# Mutating a nanobody against an Fe2OG dioxygenase domain-containing protein

The target was an Fe2OG dioxygenase domain-containing protein from Pseudomonadota.

Target sequence: MSPEAIADAIADTIAAELAEPGWCVVPNYLDAAETAGLRQECLTAHAKNTFHRAGVGRGTAEIRDEIRGDQVLWIDETTAGPALKTVLSKLEALRLSVNRHLFLGLFDVELHFAVYPSGAGYRRHLDRFQDDDRRTLTVILYLNENWSAADGGLLRFWPNQAEAALEIEPSGGTLVTFLSDRFWHEVAPAQRQRLSLTGWFRRR

Starting nanobody (both chains are numbered sequentially, with no antibody scheme): QVQLQESGGGLVQAGGSLRLSCAASGNKRALRAMGWYRQAPGKEREFVAAILASGFTNYADSVKGRFTISRDNAKNTVYLQMNSLKPEDTAVYYCASYGLKYWGQGTQVTVSS

Here is the predicted structure of the unmutated complex.
């Protein structure tokens, strides 16, 4: 099977899950080399003090550590390193496949690296606000190495608010993706630094 | 293996309303995403609205605020409520399934000025 045929099959699987139930977890979406390369680019940028403390709310300027404790660096595609360019290419293939199968009209993607210091988390929230947020599909790519249950830092994800959360380890190479308007989620504190590439496909 | 049957088309004056239905049968996996497309004479078929089995909806800019797509999973039926109709909405309306694999035969909507 060609690399293109494999990529199409993965994208079709993701599209089917996004149609119902509206979310998908894909272990090893990035292989070990892709994950390690992107992790290195994230850590290099973080060491250069290019990250900002993340805010809360629409158009965010307010920093509320009791709500979210991550530091973020928004991606500029024109300065992307080689590992990030590879990931952007995979995400573009996903955008095109999802648009073809689900008619979602995804126009672009906005992404940031996220670094949670040890002990930091993010309280339960939705990614899209009711007052016209173009964010349509959330994507999270985990970059961590050798994650274990003792490290904590689970993504808690509610497929249905009336039921218990699904708990997802932030293992490197894992993609988590979901429709941004309806799935509450939170990041539990970890005993170590926690890394991801996070963002949103948006409609016009 | 999937059959789609549209109904509810007709002639209506500008400013009026119509409700289209698409009854679907067959492979349930093909019903994961359902949409409406339309084709006016001499034009390419264009997207109108879509709904996922999860309930998520998407609309073309030209119909936002005027058209509402909905589904009844028990009846395997998708609806398109069309309000504030304009002559530019005149077209054959087609129901389509996941991946554009299955299409209905179409239903004519004509909006007179």
């Amino acid at each position: 099977m060609s690399p293109e045929a494999i990529a199409d099959a993965i994208a079709d699987t993701i599209a089917a899950e996004l149609a119902e139930p509206g979310w998908c977890v894909v272990p090893n979406y990035l292989d070990a080399a892709e994950t390690a390369g992107l992790r290195q680019e994230c850590l290099t940028a973080h060491a250069k003090n290019t990250f900002h403390r993340a805010g809360v709310g629409r158009g965010t300027a307010e920093i509320r550590d009791e709500i979210r404790g991550d530091q973020v660096l928004w991606i500029d595609e024109t300065t992307a390193g080689p590992a990030l360019k590879t990931v952007l290419s995979k995400l573009e293939a996903l955008r095109l496949s999802v648009n073809r199968h689900l008619f979602l009209g995804l126009f672009d993607v906005e992404l940031h690296f996220a670094v949670y210091p040890s002990g930091a988390g993010y309280r339960r929230h939705l990614d899209r606000f009711q007052d016209d947020d173009r964010r349509t599909l959330t994507v999270i790519l985990y970059l961590n190495e050798n994650w274990s249950a003792a490290d904590g830092g689970l993504l808690r994800f509610w497929p249905n608010q009336a039921e218990a959360a699904l708990e997802i380890e932030p293992s490197g190479g894992t993609l988590v993706t979901f429709l941004s308007d309806r799935f509450w989620h939170e990041v539990a504190p970890a005993q170590r630094q926690r890394l991801s590439l996070t963002g949103w496909f948006r409609r016009r | 293996q999937v059959q789609l049957q549209e109904s509810g088309g007709g002639l209506v004056q500008a400013g009026g309303s119509l409700r289209l239905s698409c009854a679907a049968s067959g492979n349930k996996r093909a019903l994961r995403a359902m949409g409406w497309y339309r084709q006016a004479p001499g034009k390419e078929r264009e997207f109108v609205a879509a709904i996922l089995a999860s309930g998520f909806t998407n609309y073309a800019d030209s119909v936002k605020g005027r058209f509402t797509i909905s589904r009844d999973n028990a009846k395997n039926t998708v609806y398109l409520q069309m309000n504030s109709l304009k002559p530019e909405d005149t077209a054959v309306y087609y129901c389509a399934s996941y991946g554009l694999k299955y299409w209905g035969q179409g239903t004519q909507v004509t909006v007179s000025s």

Every structure and binding outcome here was computed, and none was measured by experiment.

## N to W at position 58 and S to T at position 97

These mutations were predicted to make the binder far less potent than its parent, the starting nanobody. In CDR2, N58 had hydrogen-bonded to the backbone of target F103 and L104 and to target R203, while S97 in CDR3 only grazed target F103. The mutant could not be placed reliably on the target. A bulky indole is a poor substitute for a small amide, but the two mutations could not be judged separately.

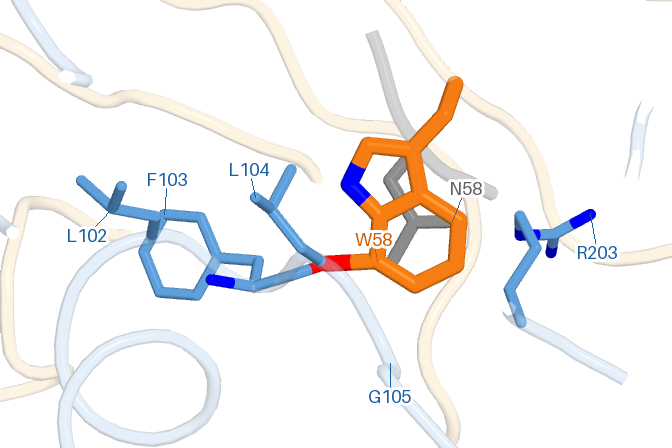
N to W at position 58 near target F103, L104 and R203, with the old side chain gray, the new one orange and target residues blue. Throughout, dashed lines are the polar contacts of just the one model drawn; the text follows the consensus of the predictions, so the two can differ.

## A to L at position 50 and L to E at position 100

This pair gave much looser predicted binding, and the parent was kept. Binder A50 in CDR2 and L100 in CDR3 had both rested against target F103, and the mutant had no dependable bound structure. Leucine may have crowded the ring, or glutamate may have brought an unwelcome charge beside it.

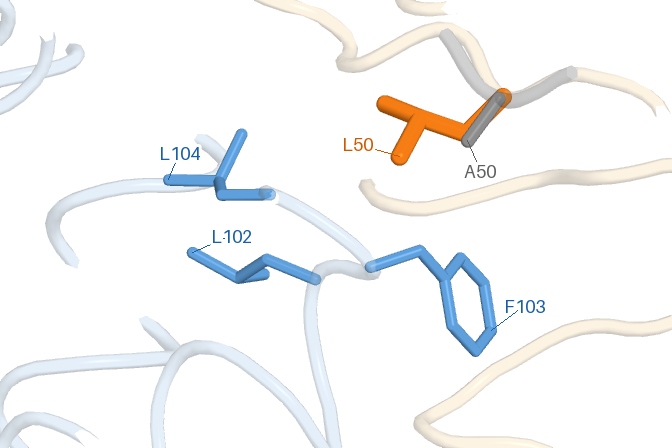
A to L at position 50, beside target L102, F103 and L104.

## Y to F at position 98 and G to M at position 99

Modelled binding by this CDR3 mutant trailed that of the parent. Y98 had hydrogen-bonded to the backbone of target A16 and lain against target H101 and L102, while G99 made a backbone-to-backbone bond with target H101. In the mutant, F98 touched target F103 and M99 touched target A16 instead.

Binder R32 gained bonds to the backbone of target A16 and E20, but binder A33 and A50 lost their hold on target F103. Removing the hydroxyl, enlarging the glycine or both had apparently unsettled the loop.

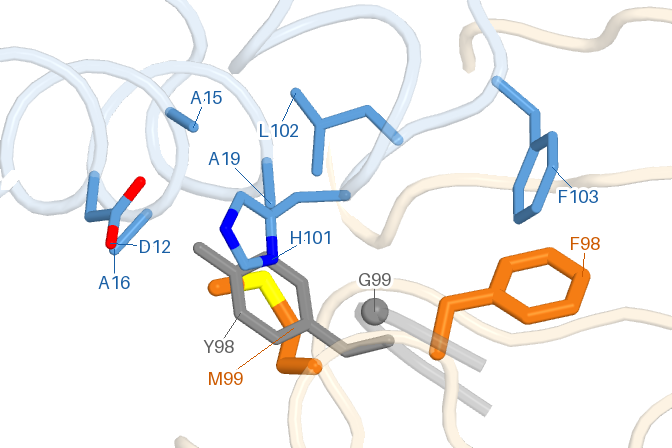
Y to F at position 98 and G to M at position 99, near target A16, H101, L102 and F103.

## G to W at position 55

This mutation was expected to leave the binder far less potent. G55 in CDR2 had only brushed target R182, yet replacing it left no trustworthy binding arrangement. Glycine permits backbone angles that other residues resist, so its value may have lain in shaping the loop.

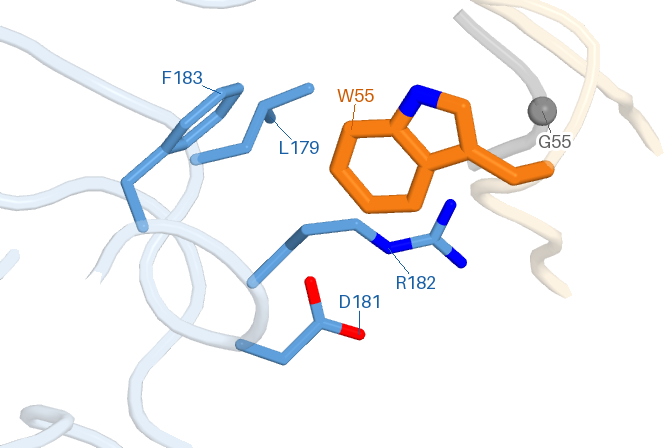
G to W at position 55, near target L179, D181, R182 and F183.

## G to N at position 55 and Y to F at position 98

With these mutations, the binder was predicted to hold the target much more loosely, and no convincing complex emerged. F98 lacked the hydroxyl with which tyrosine could bond to the backbone of target A16. However, the earlier F98 mutant had still found a pose, whereas neither replacement of G55 had. That suggested a need for glycine at 55, although this pair did not isolate it.

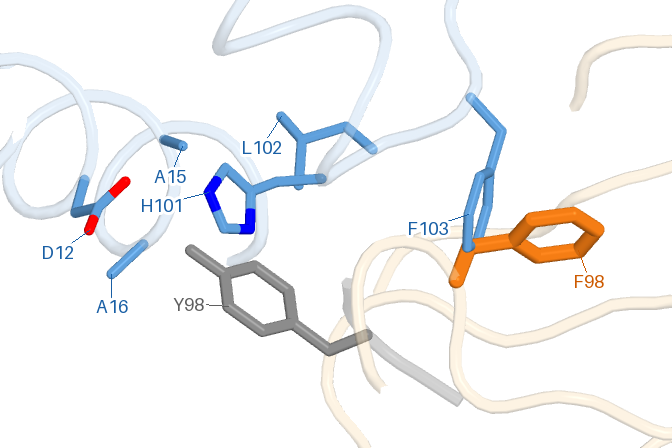
Y to F at position 98, with the mutant laid onto the earlier design's pose near target A16, H101 and L102.

## S to N at position 54

Predicted binding by this mutant far surpassed that of the parent. S54 in CDR2 had used its backbone to bond with target R182 and the backbone of target A19. N54 kept those bonds, added side-chain bonds to the backbone of target L18 and A19, and nestled against A19. Elsewhere, binder Y98 gained hydrogen bonds to target D12.

Target L18 and A19 lie at the end of a helix, where backbone carbonyls often lack partners. The longer amide probably reached groups that serine did not. This mutant became the parent.

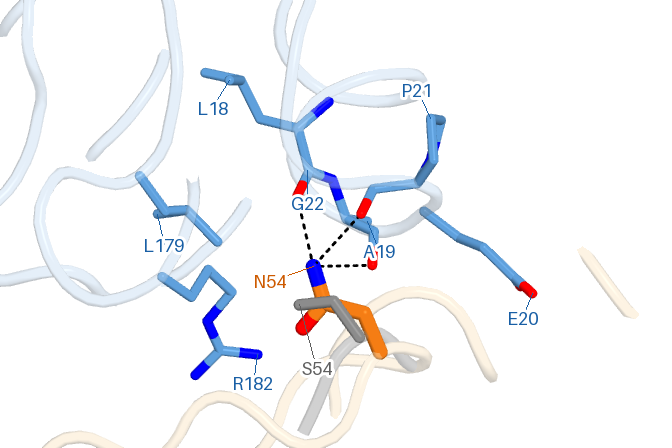
S to N at position 54, beside target L18, A19, P21 and R182.

## G to I at position 35 and G to Q at position 99

These mutations made the binder far less potent in the prediction, with no credible placement on the target. G35 in CDR1 had lightly touched target F103, and G99 had bonded to the backbone of target H101. Either new side chain could have obstructed such a close approach.

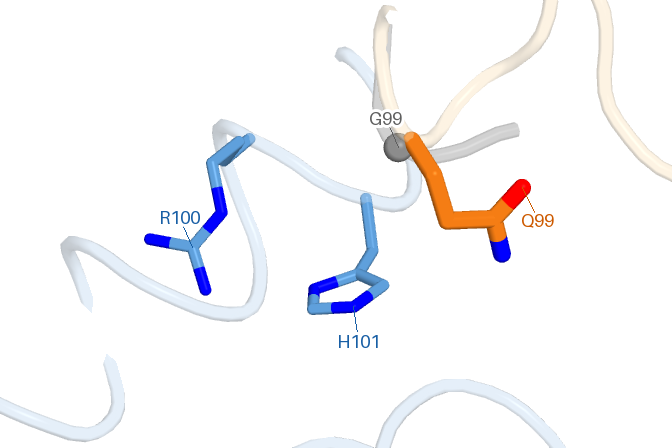
G to Q at position 99, with the mutant laid onto the earlier design's pose near target R100 and H101.

## A to S at position 33 and T to S at position 57

This pair led to much looser computed binding, in a different pose. A33 in CDR1 had sat against target L102 and F103, whereas S33 bonded to the backbone of target V25. In CDR2, the backbone bond from T57 to target R203 disappeared, and S57 found no lasting partner. A hydroxyl may have suited the hydrophobic patch poorly, though the lost threonine methyl could also have mattered.

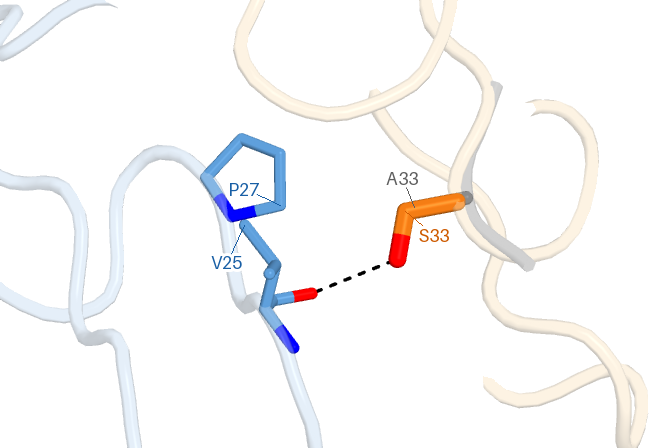
A to S at position 33, with the old binder laid onto the new pose near target V25 and P27.

## F to Y at position 56

Modelled binding by this mutant resembled that of the parent, which was retained. F56 in CDR2 had lain against target L104, T136, L179, D181 and R182. Y56 kept all but T136 and added a hydrogen bond to target R128.

Meanwhile, binder L52 lost contact with target L104, binder N54 lost its backbone bond to target R182, and binder K64 came near the like charge of target R203. The gains and losses seemed to cancel.

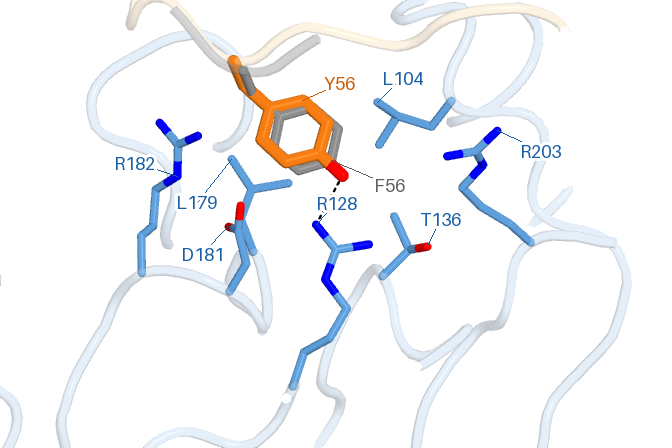
F to Y at position 56, among target L104, R128, L179, D181 and R182.

## F to Y at position 56 and L to K at position 100

Together, these mutations were predicted to make the binder more potent. Y56 behaved as it had alone, and binder L52 and N54 lost the same contacts. K100 lay against target F103 as leucine had, presumably through its hydrocarbon stem, and binder A96 now touched that ring too.

Because Y56 alone had been neutral, the comparison pointed to lysine, at least alongside Y56. No new salt bridge explained the gain. Both mutations were carried forward.

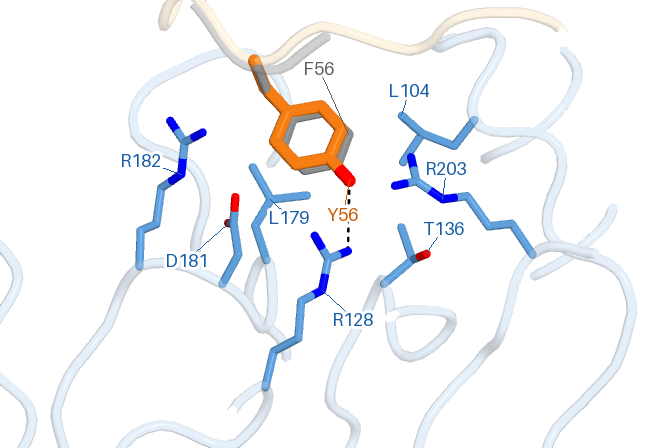
F to Y at position 56, with target L104, R128, T136, L179 and R182 around it.

## A to R at position 53

With this mutation, predicted binding was about as tight as the parent's. A53 in CDR2 had only skimmed target A19 and E20, while R53 leaned on E20 and formed a salt bridge with it. Surface salt bridges often barely repay the cost of shedding water and restraining a long side chain, which may have been the case here. Alanine stayed.

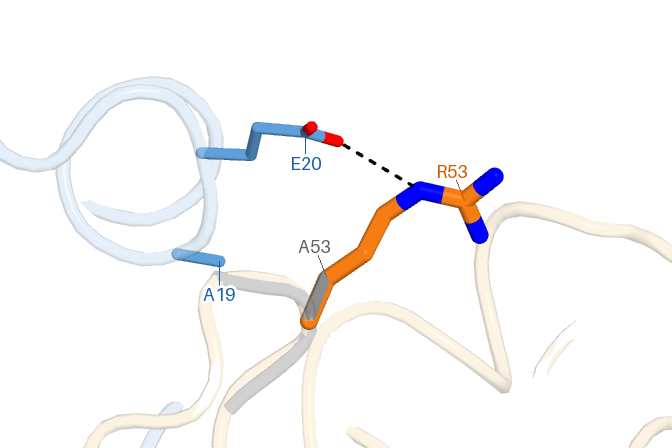
A to R at position 53, beside target A19 and E20.

## A to V at position 96

Computed binding by this mutant exceeded that of the parent. At the base of CDR3, valine touched target F103 just as alanine had, and binder R32 gained a bond to the backbone of target A16. The extra methyl groups plausibly filled space beside the aromatic ring. This mutant became the parent.

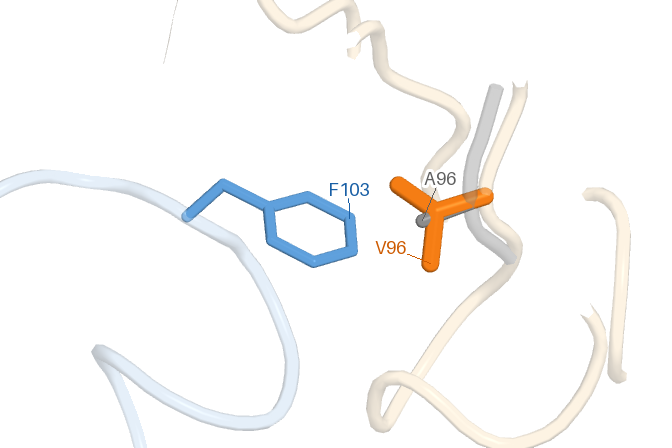
A to V at position 96, next to target F103.

## N to S at position 54 and K to G at position 100

These mutations were expected to make the binder less potent. N54 had by now bonded to the backbone of target L18, A19 and P21. Of these, S54 held only A19, though it regained the backbone bond to target R182. G100 made only faint contact with target R100 and F103.

Binder R32, N58 and Y98 also lost hydrogen bonds. The result agreed with the earlier advantage of asparagine, but losing the lysine may have contributed.

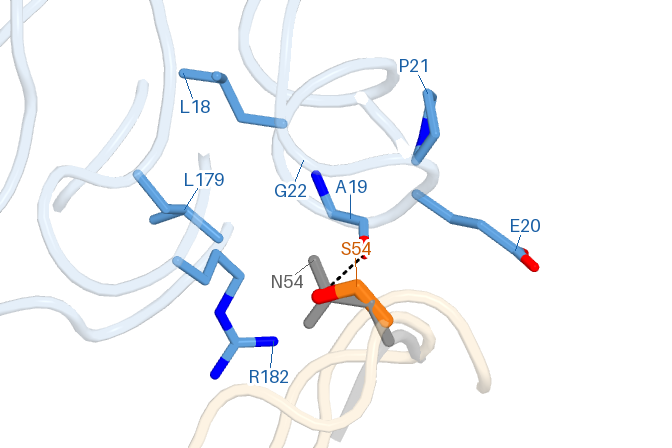
N to S at position 54, near target L18, A19, P21 and R182.

## N to D at position 58

Here the predicted grip on the target roughly matched the parent's. D58 formed a salt bridge with target R203 but gave up the bonds to the backbone of target F103 and L104, as expected of a carboxylate with no hydrogen to donate. Binder K64 gained a salt bridge with target D133, while binder R32 and Y98 lost bonds to target A16 and D12, respectively. Charge pairing apparently offset the losses, and N58 was retained.

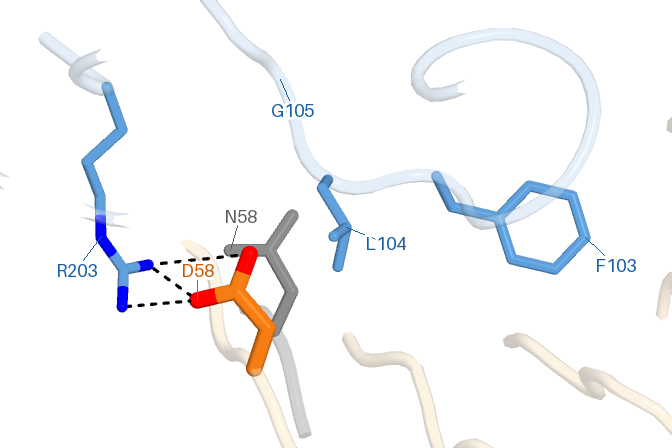
N to D at position 58, beside target F103, L104 and R203.

## G to L at position 99

Modelled binding by this mutant fell far behind that of the parent. The backbone bond to target H101 vanished, and L99 made no consistent contact. Binder N54 also lost its bond to target P21, and binder Y98 left target A15. Methionine and glutamine here had been paired with other mutations, but leucine showed that changing G99 alone could do the damage. The position probably needed glycine's small size or flexibility.

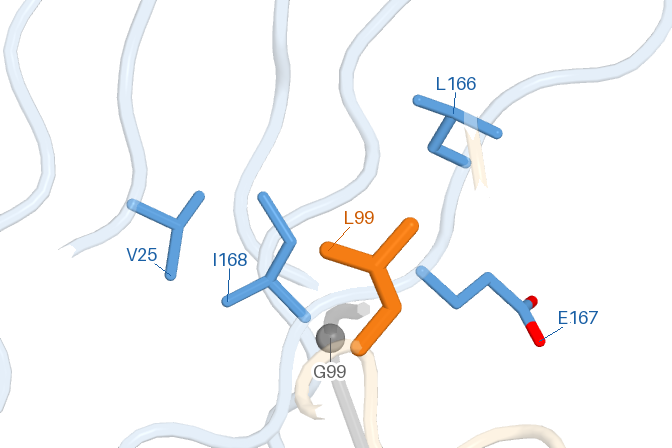
G to L at position 99, with the old binder laid onto the new pose near target V25, L166, E167 and I168.

## Y to N at position 56

This mutation lowered the binder's predicted potency. N56 still touched target L179 and R182 and formed hydrogen bonds with target D181 and R182, but it no longer reached target L104. Binder R32, N54 and Y98 each lost a bond to the target backbone. Since phenylalanine and tyrosine had performed alike, the broad ring seemed to matter more than polar bonding.

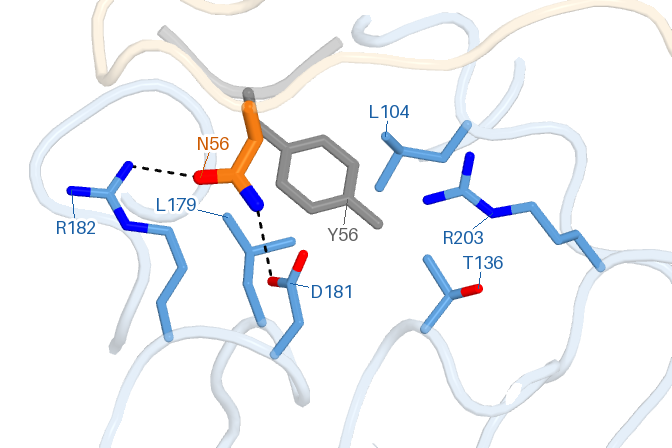
Y to N at position 56, among target L104, L179, D181 and R182.

## L to M at position 52 and Y to S at position 56

This pair was predicted to bind far more loosely than the parent. In CDR2, M52 kept leucine's contacts with target A19 and L102 and extended to target L104 and L179. S56 offered only a hydrogen bond to target R182. Binder N54 gained bonds to target E20 and R182 but lost the one to P21. Removing the ring was a plausible cause, given the N56 result, although methionine could not be cleared.

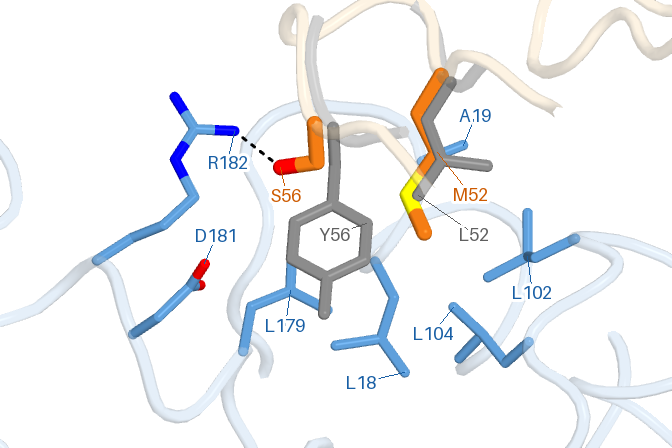
L to M at position 52 and Y to S at position 56, near target A19, L102, L104, L179 and R182.

## L to F at position 52 and K to D at position 100

Computed binding by this mutant lagged far behind the parent's. F52 added contacts with target L18, L104 and L179, while D100 left target F103 and only grazed target R100. Binder N58 lost its hold on target L104, and binder Y98 lost its bond to the backbone of target A16. The larger ring may have displaced its neighbors, or the short, charged aspartate may have left F103 poorly covered.

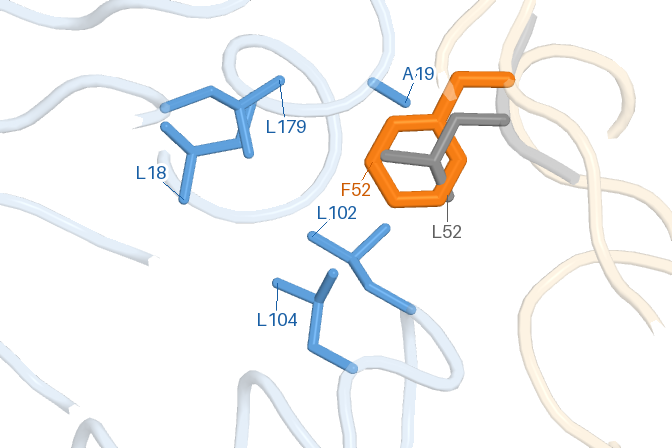
L to F at position 52, among target L18, A19, L102, L104 and L179.

## The resulting design

The best design overall carried S to N at position 54, F to Y at position 56, A to V at position 96 and L to K at position 100. It was predicted to bind far better than the starting nanobody, with a confidently modelled interface.

Its sequence: QVQLQESGGGLVQAGGSLRLSCAASGNKRALRAMGWYRQAPGKEREFVAAILANGYTNYADSVKGRFTISRDNAKNTVYLQMNSLKPEDTAVYYCVSYGKKYWGQGTQVTVSS

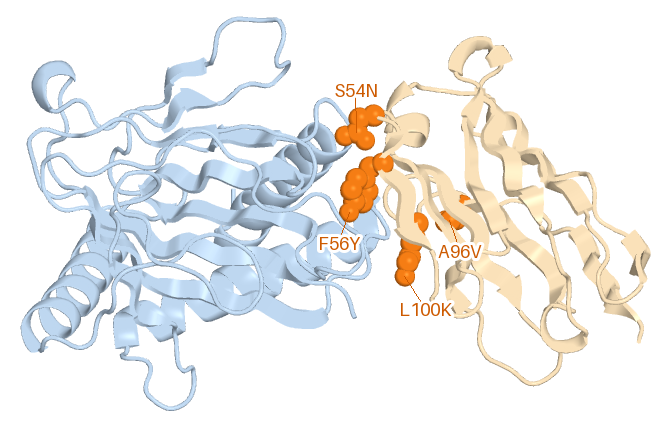
The whole final complex, with the target pale blue, the binder pale orange and side chains that differ from the start as orange spheres.

## What this target wants from a binder

The predictions favored a largely hydrophobic enclosure around target F103, formed by binder A33, Y37, F47, A50, V96 and the stem of K100. Valine did better than alanine at 96, and lysine did better than leucine at 100 alongside Y56. Binder L52 covered neighboring target A19 and L102, while position 56 favored an aromatic ring, F or Y, against target L104, L179, D181 and R182.

Around this core, the models favored hydrogen bonds to the target backbone. Asparagine at binder position 54, bonding to target L18, A19 and P21, gave the largest predicted gain. Binder Y98 bonded to target D12 and A16, and binder G99 to target H101. Position 58 accepted either asparagine, for backbone bonds, or aspartate, for a salt bridge with target R203.

The predictions argued most clearly against replacing binder G55 or G99 and against trading the ring at 56 for a small polar group. Larger residues at 35, 50 or 52, serine at 33, tryptophan at 58 and acids at 100 also accompanied poor results, but only in paired mutations. Added salt bridges at 53 or 58 brought no predicted advantage.